# Mutating an antibody against an HPt domain-containing protein

The target is an HPt domain-containing protein from Gammaproteobacteria bacterium RIFCSPLOWO2_02_FULL_56_15.

Target sequence: MSNSKIPVTIDIDLEDLIPGFLTNRGKDLGTLRNALECSDFPVMQSIGHSLKGVGGGYGFDRMSEIGAAIENAARIKNVEQLKELIENYSDYLTRVEVRFE

Starting antibody Fv, numbered sequentially along each of its heavy and light chains: VH: QVQLKESGPGLVAPSQSLSITCTVSGFSLTSAAVHWVRQPPGKGLEWLGVISISGRTKYNSALMSRVSISKDNSKSQVFLKMKSLQTDDTAMYYCARDSPGEDDGPPGMAYWGQGTSVTVSS VL: QAVVTQESALTTSPGETVTLTCRSSTGAVTVVKRANWVQEKPDHLFTGLIGGTSNRVPGVPARFSGSLIGDKAALTITGAQTEDEAIYFCALAINKDWVFGGGTKLTVL

Here is the predicted structure of the unmutated complex.
Amino acid sequence: MSNSKIPVTIDIDLEDLIPGFLTNRGKDLGTLRNALECSDFPVMQSIGHSLKGVGGGYGFDRMSEIGAAIENAARIKNVEQLKELIENYSDYLTRVEVRFE
Amino acid sequence: QVQLKESGPGLVAPSQSLSITCTVSGFSLTSAAVHWVRQPPGKGLEWLGVISISGRTKYNSALMSRVSISKDNSKSQVFLKMKSLQTDDTAMYYCARDSPGEDDGPPGMAYWGQGTSVTVSS
Amino acid sequence: QAVVTQESALTTSPGETVTLTCRSSTGAVTVVKRANWVQEKPDHLFTGLIGGTSNRVPGVPARFSGSLIGDKAALTITGAQTEDEAIYFCALAINKDWVFGGGTKLTVL
């Protein structure tokens, strides 16, 4: 089963920051998974909020949407939705392909 | 300490070309993008273009046929070239480096050179 | 073709909170436009304050904050000081160009 890439176009003046940004987003995934296992909803809510903001600011619109959904699901403690959203986030990070303009 | 310093010709005749050098210190051109901005006398700022860490360039769409930006990483120098100058190209010319801020968000044009004056006159 | 509009002048007093705004002719200012705020002091001394809407440049005093208010970008100075008397420019990323506003002259009396 092949996963298609998700192209994201980013301004060239952000080029130097993108590798570190994506590395930090991978660390966020690890933290989300640990928080889900420990039922740490405040941590998941905080990370969801952060993904919404920094994702939007860099131009990663789908990341921002997933972040907003995680924030909401964590606020209402919807464990089944959080499981799905965290896997959606993992899939997104695997498939994103950055292009510069 | 991050520093940028512009050096240019001062006076240029109409229809001639302009070359300005931005010499940087306290950072590597492989680690930050550099912008060029100008300010005509008594007027506001006009963005001219940017060069990224990998050497990709983007220019003000109104000026892109006349503007070229390049760099030499080993000399810590960024170059602005403009052709077909007219009197309304008279301005202070600045280079500016972006910088990440306190948060994980996108950078701003944080550090500016003191500028170099260019007058286009016959 | 995009026009970025700022107040031409504002007056405040030491200790007061003042907010400068930055509007785009092409529509609401969102995080995508990555609003920048730059301070100009005499003689042509430019210093960056804010990038990416709200991201403070390291070393910039905490009294400077960036935000979105309604459809505009905003620079708020909480507890203005006499040394904040300056011209403040915003810049927006619009259609692959950076576009500067006309600048706001802030007087602190």
């Amino acid at each position: 089963m092949s996963n298609s890439k998700i192209p994201v176009t980013i301004d060239i003046d952000l080029e130097d920051l993108i590798p570190g940004f994506l590395t930090n987003r991978g660390k966020d995934l690890g933290t989300l998974r640990n928080a889900l296992e420990c039922s740490d909803f405040p941590v998941m809510q905080s990370i969801g909020h952060s993904l919404k903001g920094v994702g939007g600011g860099y131009g990663f619109d789908r990341m921002s949407e997933i972040g907003a959904a995680i924030e909401n699901a964590a606020r209402i403690k919807n464990v089944e939705q959080l499981k799905e959203l965290i896997e959606n986030y993992s899939d997104y990070l695997t498939r994103v392909e950055v292009r510069f303009e | 300490q991050v520093q940028l310093k512009e050096s240019g010709p001062g006076l240029v005749a109409p229809s001639q070309s302009l070359s300005i050098t931005c010499t940087v210190s306290g950072f590597s051109l492989t680690s930050a993008a550099v912008h060029w901005v100008r300010q005509p006398p008594g007027k506001g700022l006009e963005w001219l273009g940017v060069i990224s860490i990998s050497g990709r360039t983007k220019y003000n769409s109104a000026l892109m046929s006349r503007v070229s930006i390049s760099k030499d990483n080993s000399k810590s120098q960024v170059f602005l070239k403009m052709k077909s100058l007219q009197t309304d190209d008279t301005a202070m010319y600045y280079c500016a480096r972006d910088s990440p801020g306190e948060d994980d968000g996108p950078p701003g044009m944080a550090y500016w050179g003191q500028g170099t004056s260019v007058t286009v006159s016959s | 073709q995009a026009v970025v509009t700022q107040e031409s002048a504002l007056t405040t007093s030491p200790g007061e909170t003042v907010t400068l705004t930055c509007r785009s002719s092409t529509g609401a200012v969102t995080v995508v436009k990555r609003a920048n705020w730059v301070q100009e002091k005499p003689d042509h001394l430019f210093t960056g304050l804010i990038g990416g809407t709200s991201n403070r440049v390291p070393g910039v005093p905490a009294r400077f904050s960036g935000s979105l208010i309604g459809d505009k970008a905003a620079l708020t100075i909480t507890g203005a000081q006499t040394e904040d008397e300056a011209i403040y420019f915003c810049a927006l990323a619009i259609n692959k160009d950076w576009v500067f506003g006309g600048g706001t002259k802030l007087t602190v009396l």

All structures and binding effects here are computed rather than measured, and may be mistaken.

## Design 1: heavy V50I/D104E/G105Q

Heavy V50I/D104E/G105Q comes out far behind the starting template in the prediction. In the template, heavy Val50 touches target Ile12, heavy Asp104 forms a salt bridge with target Arg25, and the backbone of heavy Gly105 hydrogen-bonds to target Tyr58. The mutant cannot be placed reliably. Every replacement is larger, so crowding is plausible, but no single mutation can be blamed.

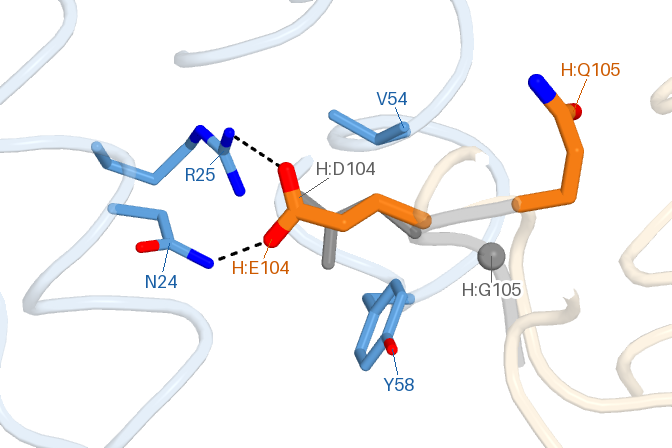
Heavy D104E/G105Q near target Asn24, Arg25, Val54 and Tyr58, with old side chains gray, new ones orange and target residues blue. Dashes in these pictures mark polar contacts in a single prediction; the text follows the consensus of the predictions, so the two can differ.

## Design 2: heavy A33M/H35Y/V50S

With heavy A33M/H35Y/V50S, the antibody is less likely to bind, by the model. Heavy Ala33 and His35 originally lie against target Asp13. Heavy Met33 meets target Leu17 instead, while heavy Tyr35 and Ser50 find no lasting partner. The antibody shifts, and heavy CDR2 trades contacts with target Ile12 and Glu15 for hydrogen bonds to Asp16, apparently a poor exchange.

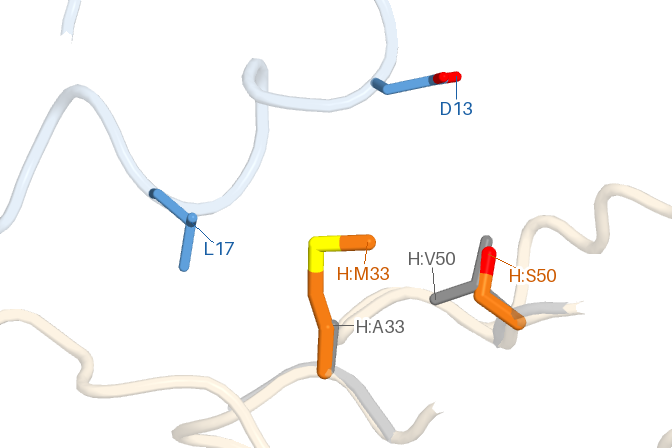
Heavy A33M/V50S near target Asp13 and Leu17, with the old binder laid onto the new pose.

## Design 3: light V32A

Light V32A leaves predicted affinity about the same and is not adopted. Valine at this CDR1 position only grazes target Gly56, and alanine grazes Gly56 and Gly57. So marginal a contact probably has little to lose from trimming.

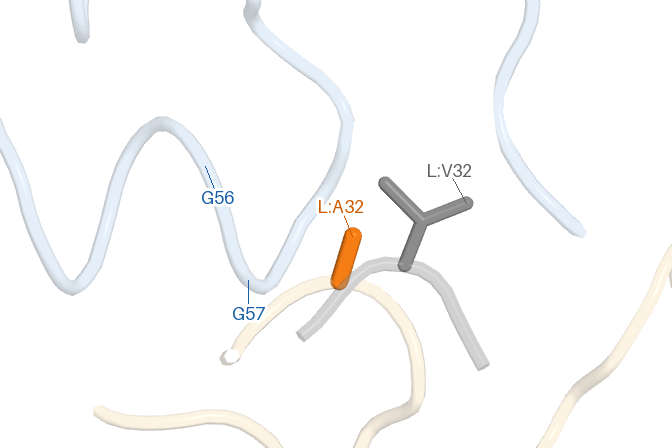
Light V32A beside target Gly56 and Gly57.

## Design 4: heavy D104G

Heavy D104G is expected to reduce affinity. The CDR3 salt bridge to target Arg25 gives way to a backbone hydrogen bond with target Tyr58, and contacts with target Ile12, Asp13 and Glu15 drop away elsewhere. The charge pair probably matters, although glycine may also loosen the loop.

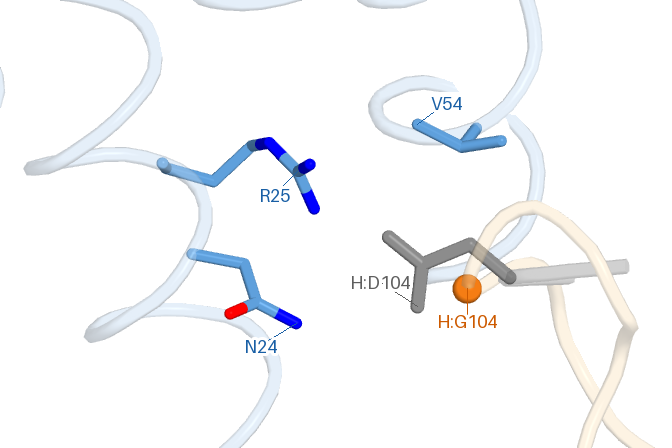
Heavy D104G with target Asn24, Arg25 and Val54.

## Design 5: heavy I53H

Heavy I53H comes out ahead in the prediction and becomes the template. Like isoleucine, histidine at this CDR2 position rests against target Glu15 and Asp16, but it also hydrogen-bonds to Glu15. A polar ring plausibly suits this acidic patch better than a hydrocarbon. Nearby, heavy Val50 gains contact with target Asp13, and heavy Arg56 swaps its salt bridge with target Glu15 for a hydrogen bond to the backbone of target Phe100.

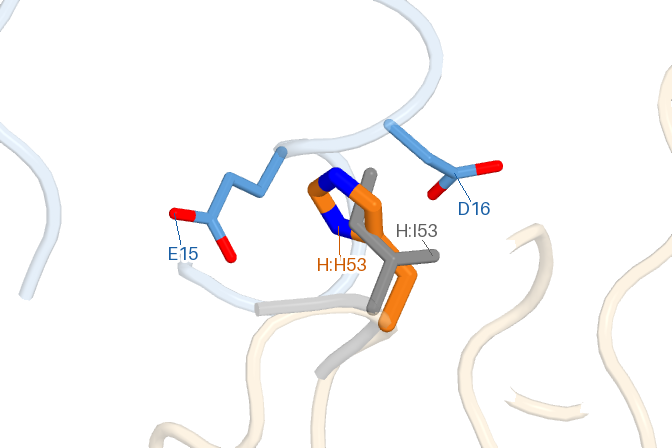
Heavy I53H beside target Glu15 and Asp16.

## Design 6: heavy A33N/D98G, light R34N

Heavy A33N/D98G with light R34N is far less likely to bind, by the model, which finds no dependable pose. In the template, heavy Ala33 touches target Asp13, and heavy Asp98 sits near that like charge. Light Arg34, in CDR1, forms salt bridges with target Asp11 and Asp13 and leans on Leu14 and Gly57. Its loss is a natural suspect, but this design does not isolate it.

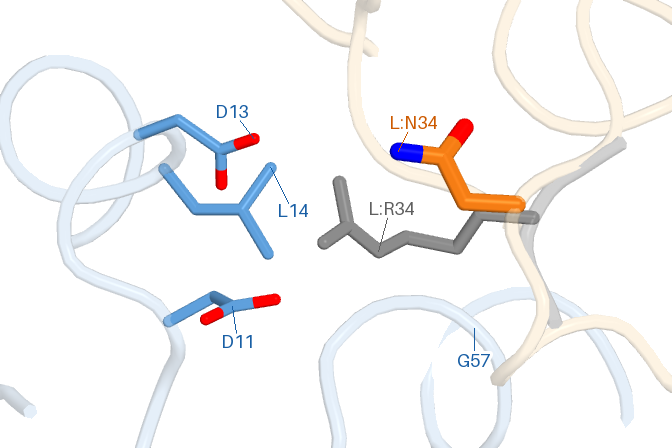
Light R34N laid onto the earlier pose, with target Asp11, Asp13, Leu14 and Gly57.

## Design 7: heavy A33T/P106H, light V32P

Combining heavy A33T/P106H with light V32P is expected to reduce affinity sharply. The template sets heavy Ala33 against target Asp13 and heavy Pro106 against target Gly57 and Tyr58, while light Val32 skims target Gly56. Removing one proline and adding another could reshape both loops, but without a trustworthy pose the cause stays open.

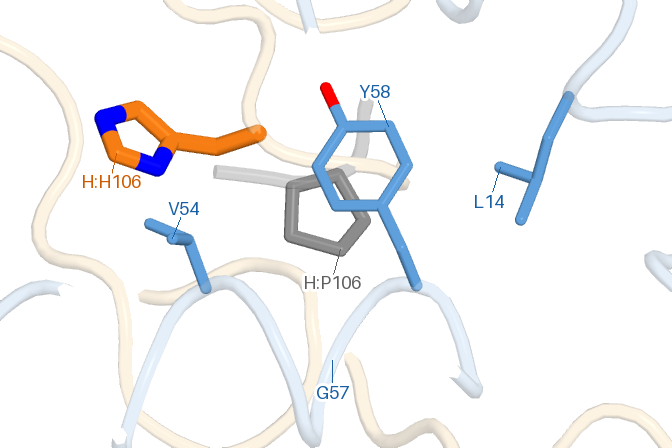
Heavy P106H with target Leu14, Val54, Gly57 and Tyr58.

## Design 8: heavy D98N

Heavy D98N makes binding more likely, by the model, and joins heavy I53H in the template. Aspartate at this CDR3 position holds a negative charge near target Asp13. Asparagine, similar in size but neutral, hydrogen-bonds to that residue's backbone, so repulsion seems to give way to attraction.

Other contacts rearrange. Heavy Arg56 returns to its salt bridge with target Glu15, heavy His53 loses its hydrogen bond there, and heavy Pro100 leaves target Leu17.

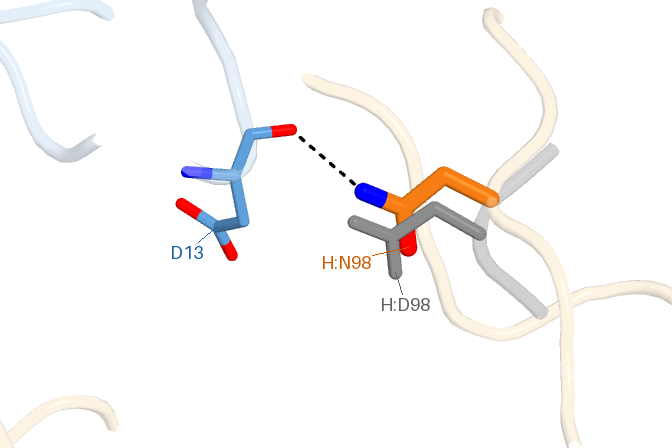
Heavy D98N beside target Asp13.

## Design 9: heavy H35Y/V50I/S54A

Heavy H35Y/V50I/S54A falls behind in the prediction. Heavy Tyr35 keeps histidine's contact with target Asp13 and adds a hydrogen bond, while heavy Ile50 touches target Ile12 and Asp13 as valine does. However, heavy Ala54 lacks the hydroxyl that bonds serine to target Glu15, and heavy Ala33 loses target Asp13. The losses may outweigh the gains, though the mutations cannot be judged separately.

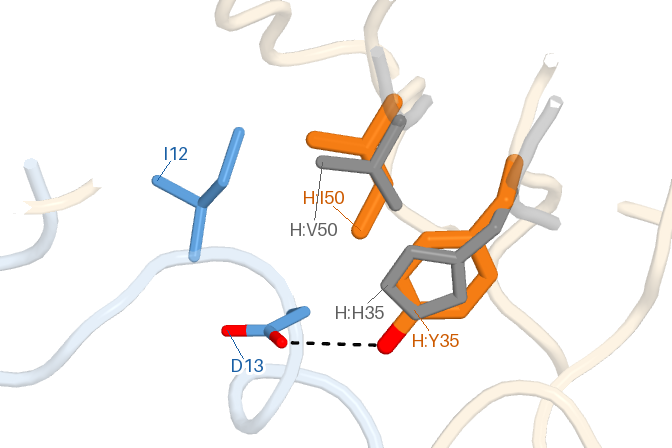
Heavy H35Y/V50I near target Ile12 and Asp13.

## Design 10: heavy K58R

The prediction for heavy K58R is about level, so the template keeps lysine. Arginine at this CDR2 position still touches target Ile12 but gives up the salt bridge to target Asp11. Light Lys96 picks up a bridge to that aspartate, which may compensate.

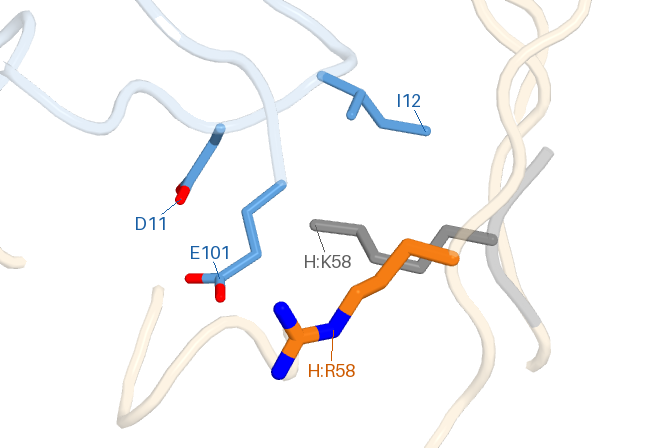
Heavy K58R with target Asp11, Ile12 and Glu101.

## Design 11: heavy A32D

Lower affinity is expected from heavy A32D. Alanine in this part of CDR1 only brushes target Asp16, whereas aspartate brings a like charge close to it. Repulsion is the likely cost: even a peripheral position can do harm when its charge is mismatched.

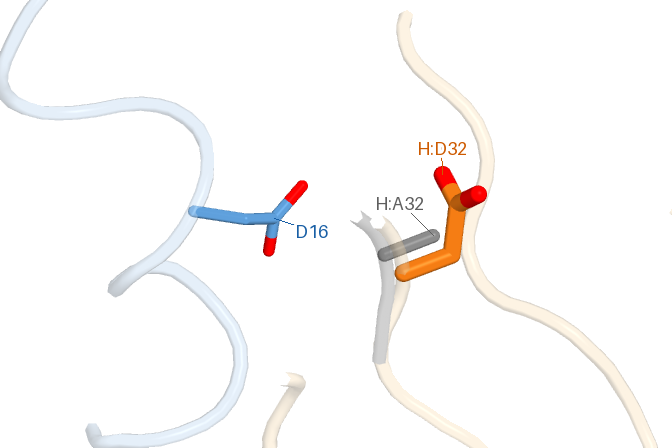
Heavy A32D beside target Asp16.

## Design 12: light R34T

Light R34T makes the antibody far less likely to bind, by the model, and no convincing pose emerges. Short, neutral threonine cannot reproduce arginine's salt bridges to target Asp11 and Asp13, and probably cannot reach target Leu14 and Gly57 as well. This single mutation isolates the importance of light Arg34 and supports the suspicion raised by design 6.

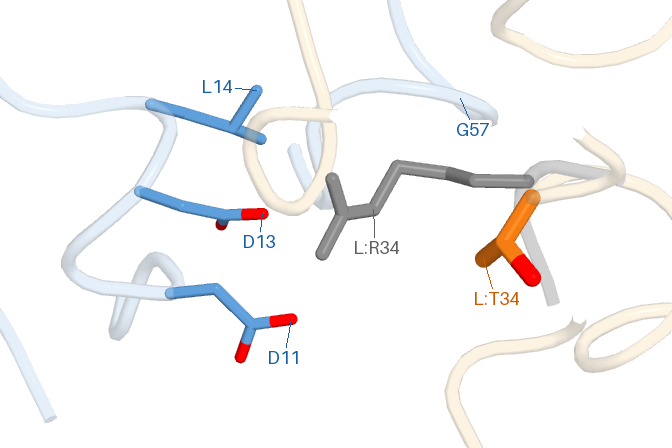
Light R34T laid onto the earlier pose, with target Asp11, Asp13, Leu14 and Gly57.

## Design 13: heavy D103Y/P106I, light V32A

Heavy D103Y/P106I with light V32A is expected to enhance affinity, and all three mutations enter the template. Where heavy Asp103 has no stable partner, tyrosine lies against target Asn24 and makes a backbone hydrogen bond to it. Heavy Ile106 gives up proline's contacts with target Gly57 and Tyr58 and only grazes Leu17, while light Ala32 stays peripheral.

Elsewhere, heavy His53 regains its hydrogen bond to target Glu15, heavy Asn98 switches from target Asp13 to Asp16, and light Arg34 bonds to the backbone of target Gly57. Light V32A made little difference on an earlier template, which points toward the heavy CDR3 pair without separating their effects.

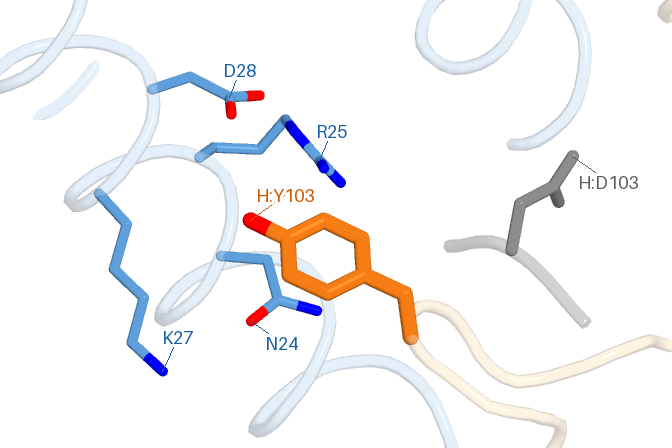
Heavy D103Y near target Asn24, Arg25, Lys27 and Asp28, with the old binder laid onto the new pose.

## Design 14: heavy H53N

Heavy H53N comes out roughly even in the prediction, and histidine stays. Asparagine still contacts target Glu15 and Asp16, but hydrogen-bonds to the backbone of Asp16 instead of to Glu15. One polar side chain can apparently stand in for another here.

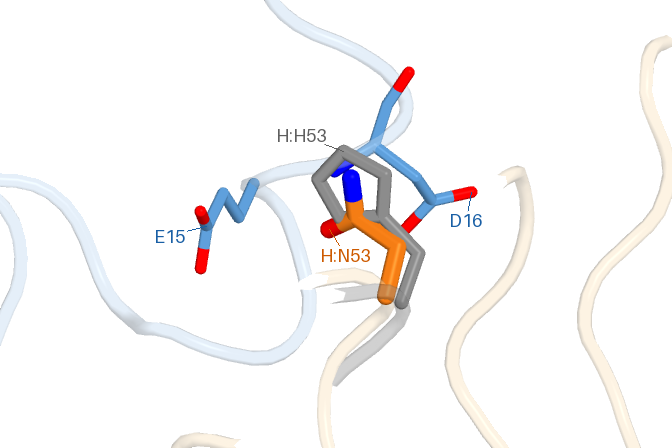
Heavy H53N beside target Glu15 and Asp16.

## Design 15: heavy N98L

By the model, heavy N98L is less likely to bind than the template. Leucine touches target Asp13 but cannot keep asparagine's hydrogen bond to target Asp16. Heavy Ala33 and His35 gain interactions with target Asp13, yet heavy Tyr103 loses its hold on target Asn24. A nonpolar side chain seems less suited than an amide to these acidic neighbours.

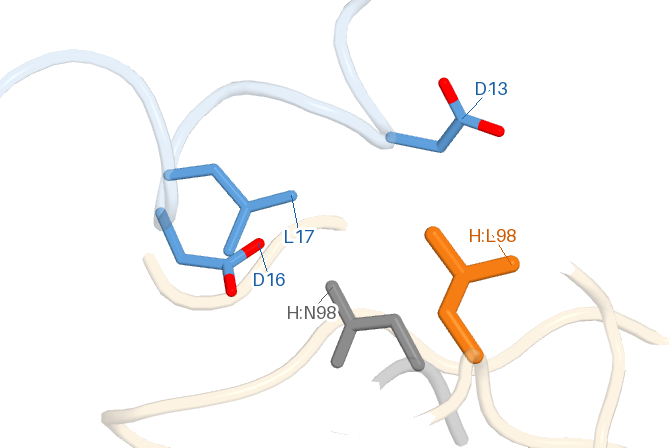
Heavy N98L with target Asp13, Asp16 and Leu17.

## The final design

Design 13 is the best overall and comes out far ahead of the start in the prediction, with a confidently modelled interface. It carries heavy I53H/D98N/D103Y/P106I and light V32A.

Final sequence: VH: QVQLKESGPGLVAPSQSLSITCTVSGFSLTSAAVHWVRQPPGKGLEWLGVISHSGRTKYNSALMSRVSISKDNSKSQVFLKMKSLQTDDTAMYYCARNSPGEYDGIPGMAYWGQGTSVTVSS VL: QAVVTQESALTTSPGETVTLTCRSSTGAVTVAKRANWVQEKPDHLFTGLIGGTSNRVPGVPARFSGSLIGDKAALTITGAQTEDEAIYFCALAINKDWVFGGGTKLTVL

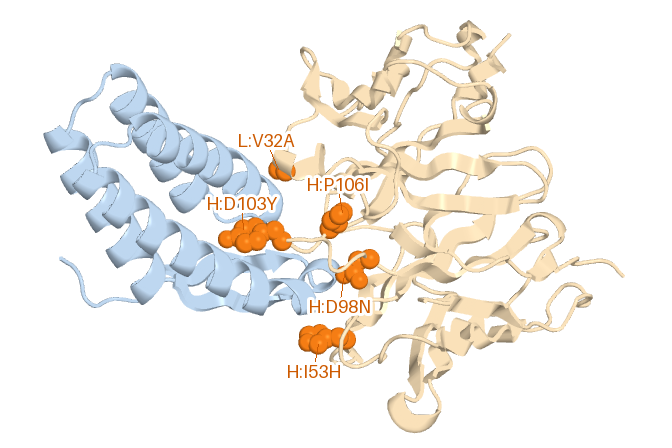
The whole final complex, with the target pale blue, the binder pale orange and side chains that differ from the start as orange spheres.

## What this target wants from a binder

The predictions favor positive or neutral polar side chains facing target Asp11, Asp13, Glu15 and Asp16. Light Arg34 has the clearest support. Heavy Arg56 and Lys58 add salt bridges to this stretch, and light Lys96 pairs with target Glu101. Heavy position 53 does well with histidine or asparagine, and heavy position 98 with asparagine. Heavy Ser52, heavy Ser54 and light Trp98 supply further hydrogen bonds.

Heavy CDR3 meets different chemistry. Here the model favors acidic Asp104 opposite target Arg25. The best design also has heavy Tyr103 against target Asn24, the heavy Gly105 backbone bonded to target Tyr58, and heavy Pro107 against target Leu14 and Leu17, though none of these three is tested alone.

The predictions argue against aspartate at heavy 32 or 98, leucine at heavy 98, and removing the charge from light Arg34 or heavy Asp104. Every combination that alters heavy Ala33, His35 or Val50 also falls behind, so those positions are best probed one mutation at a time.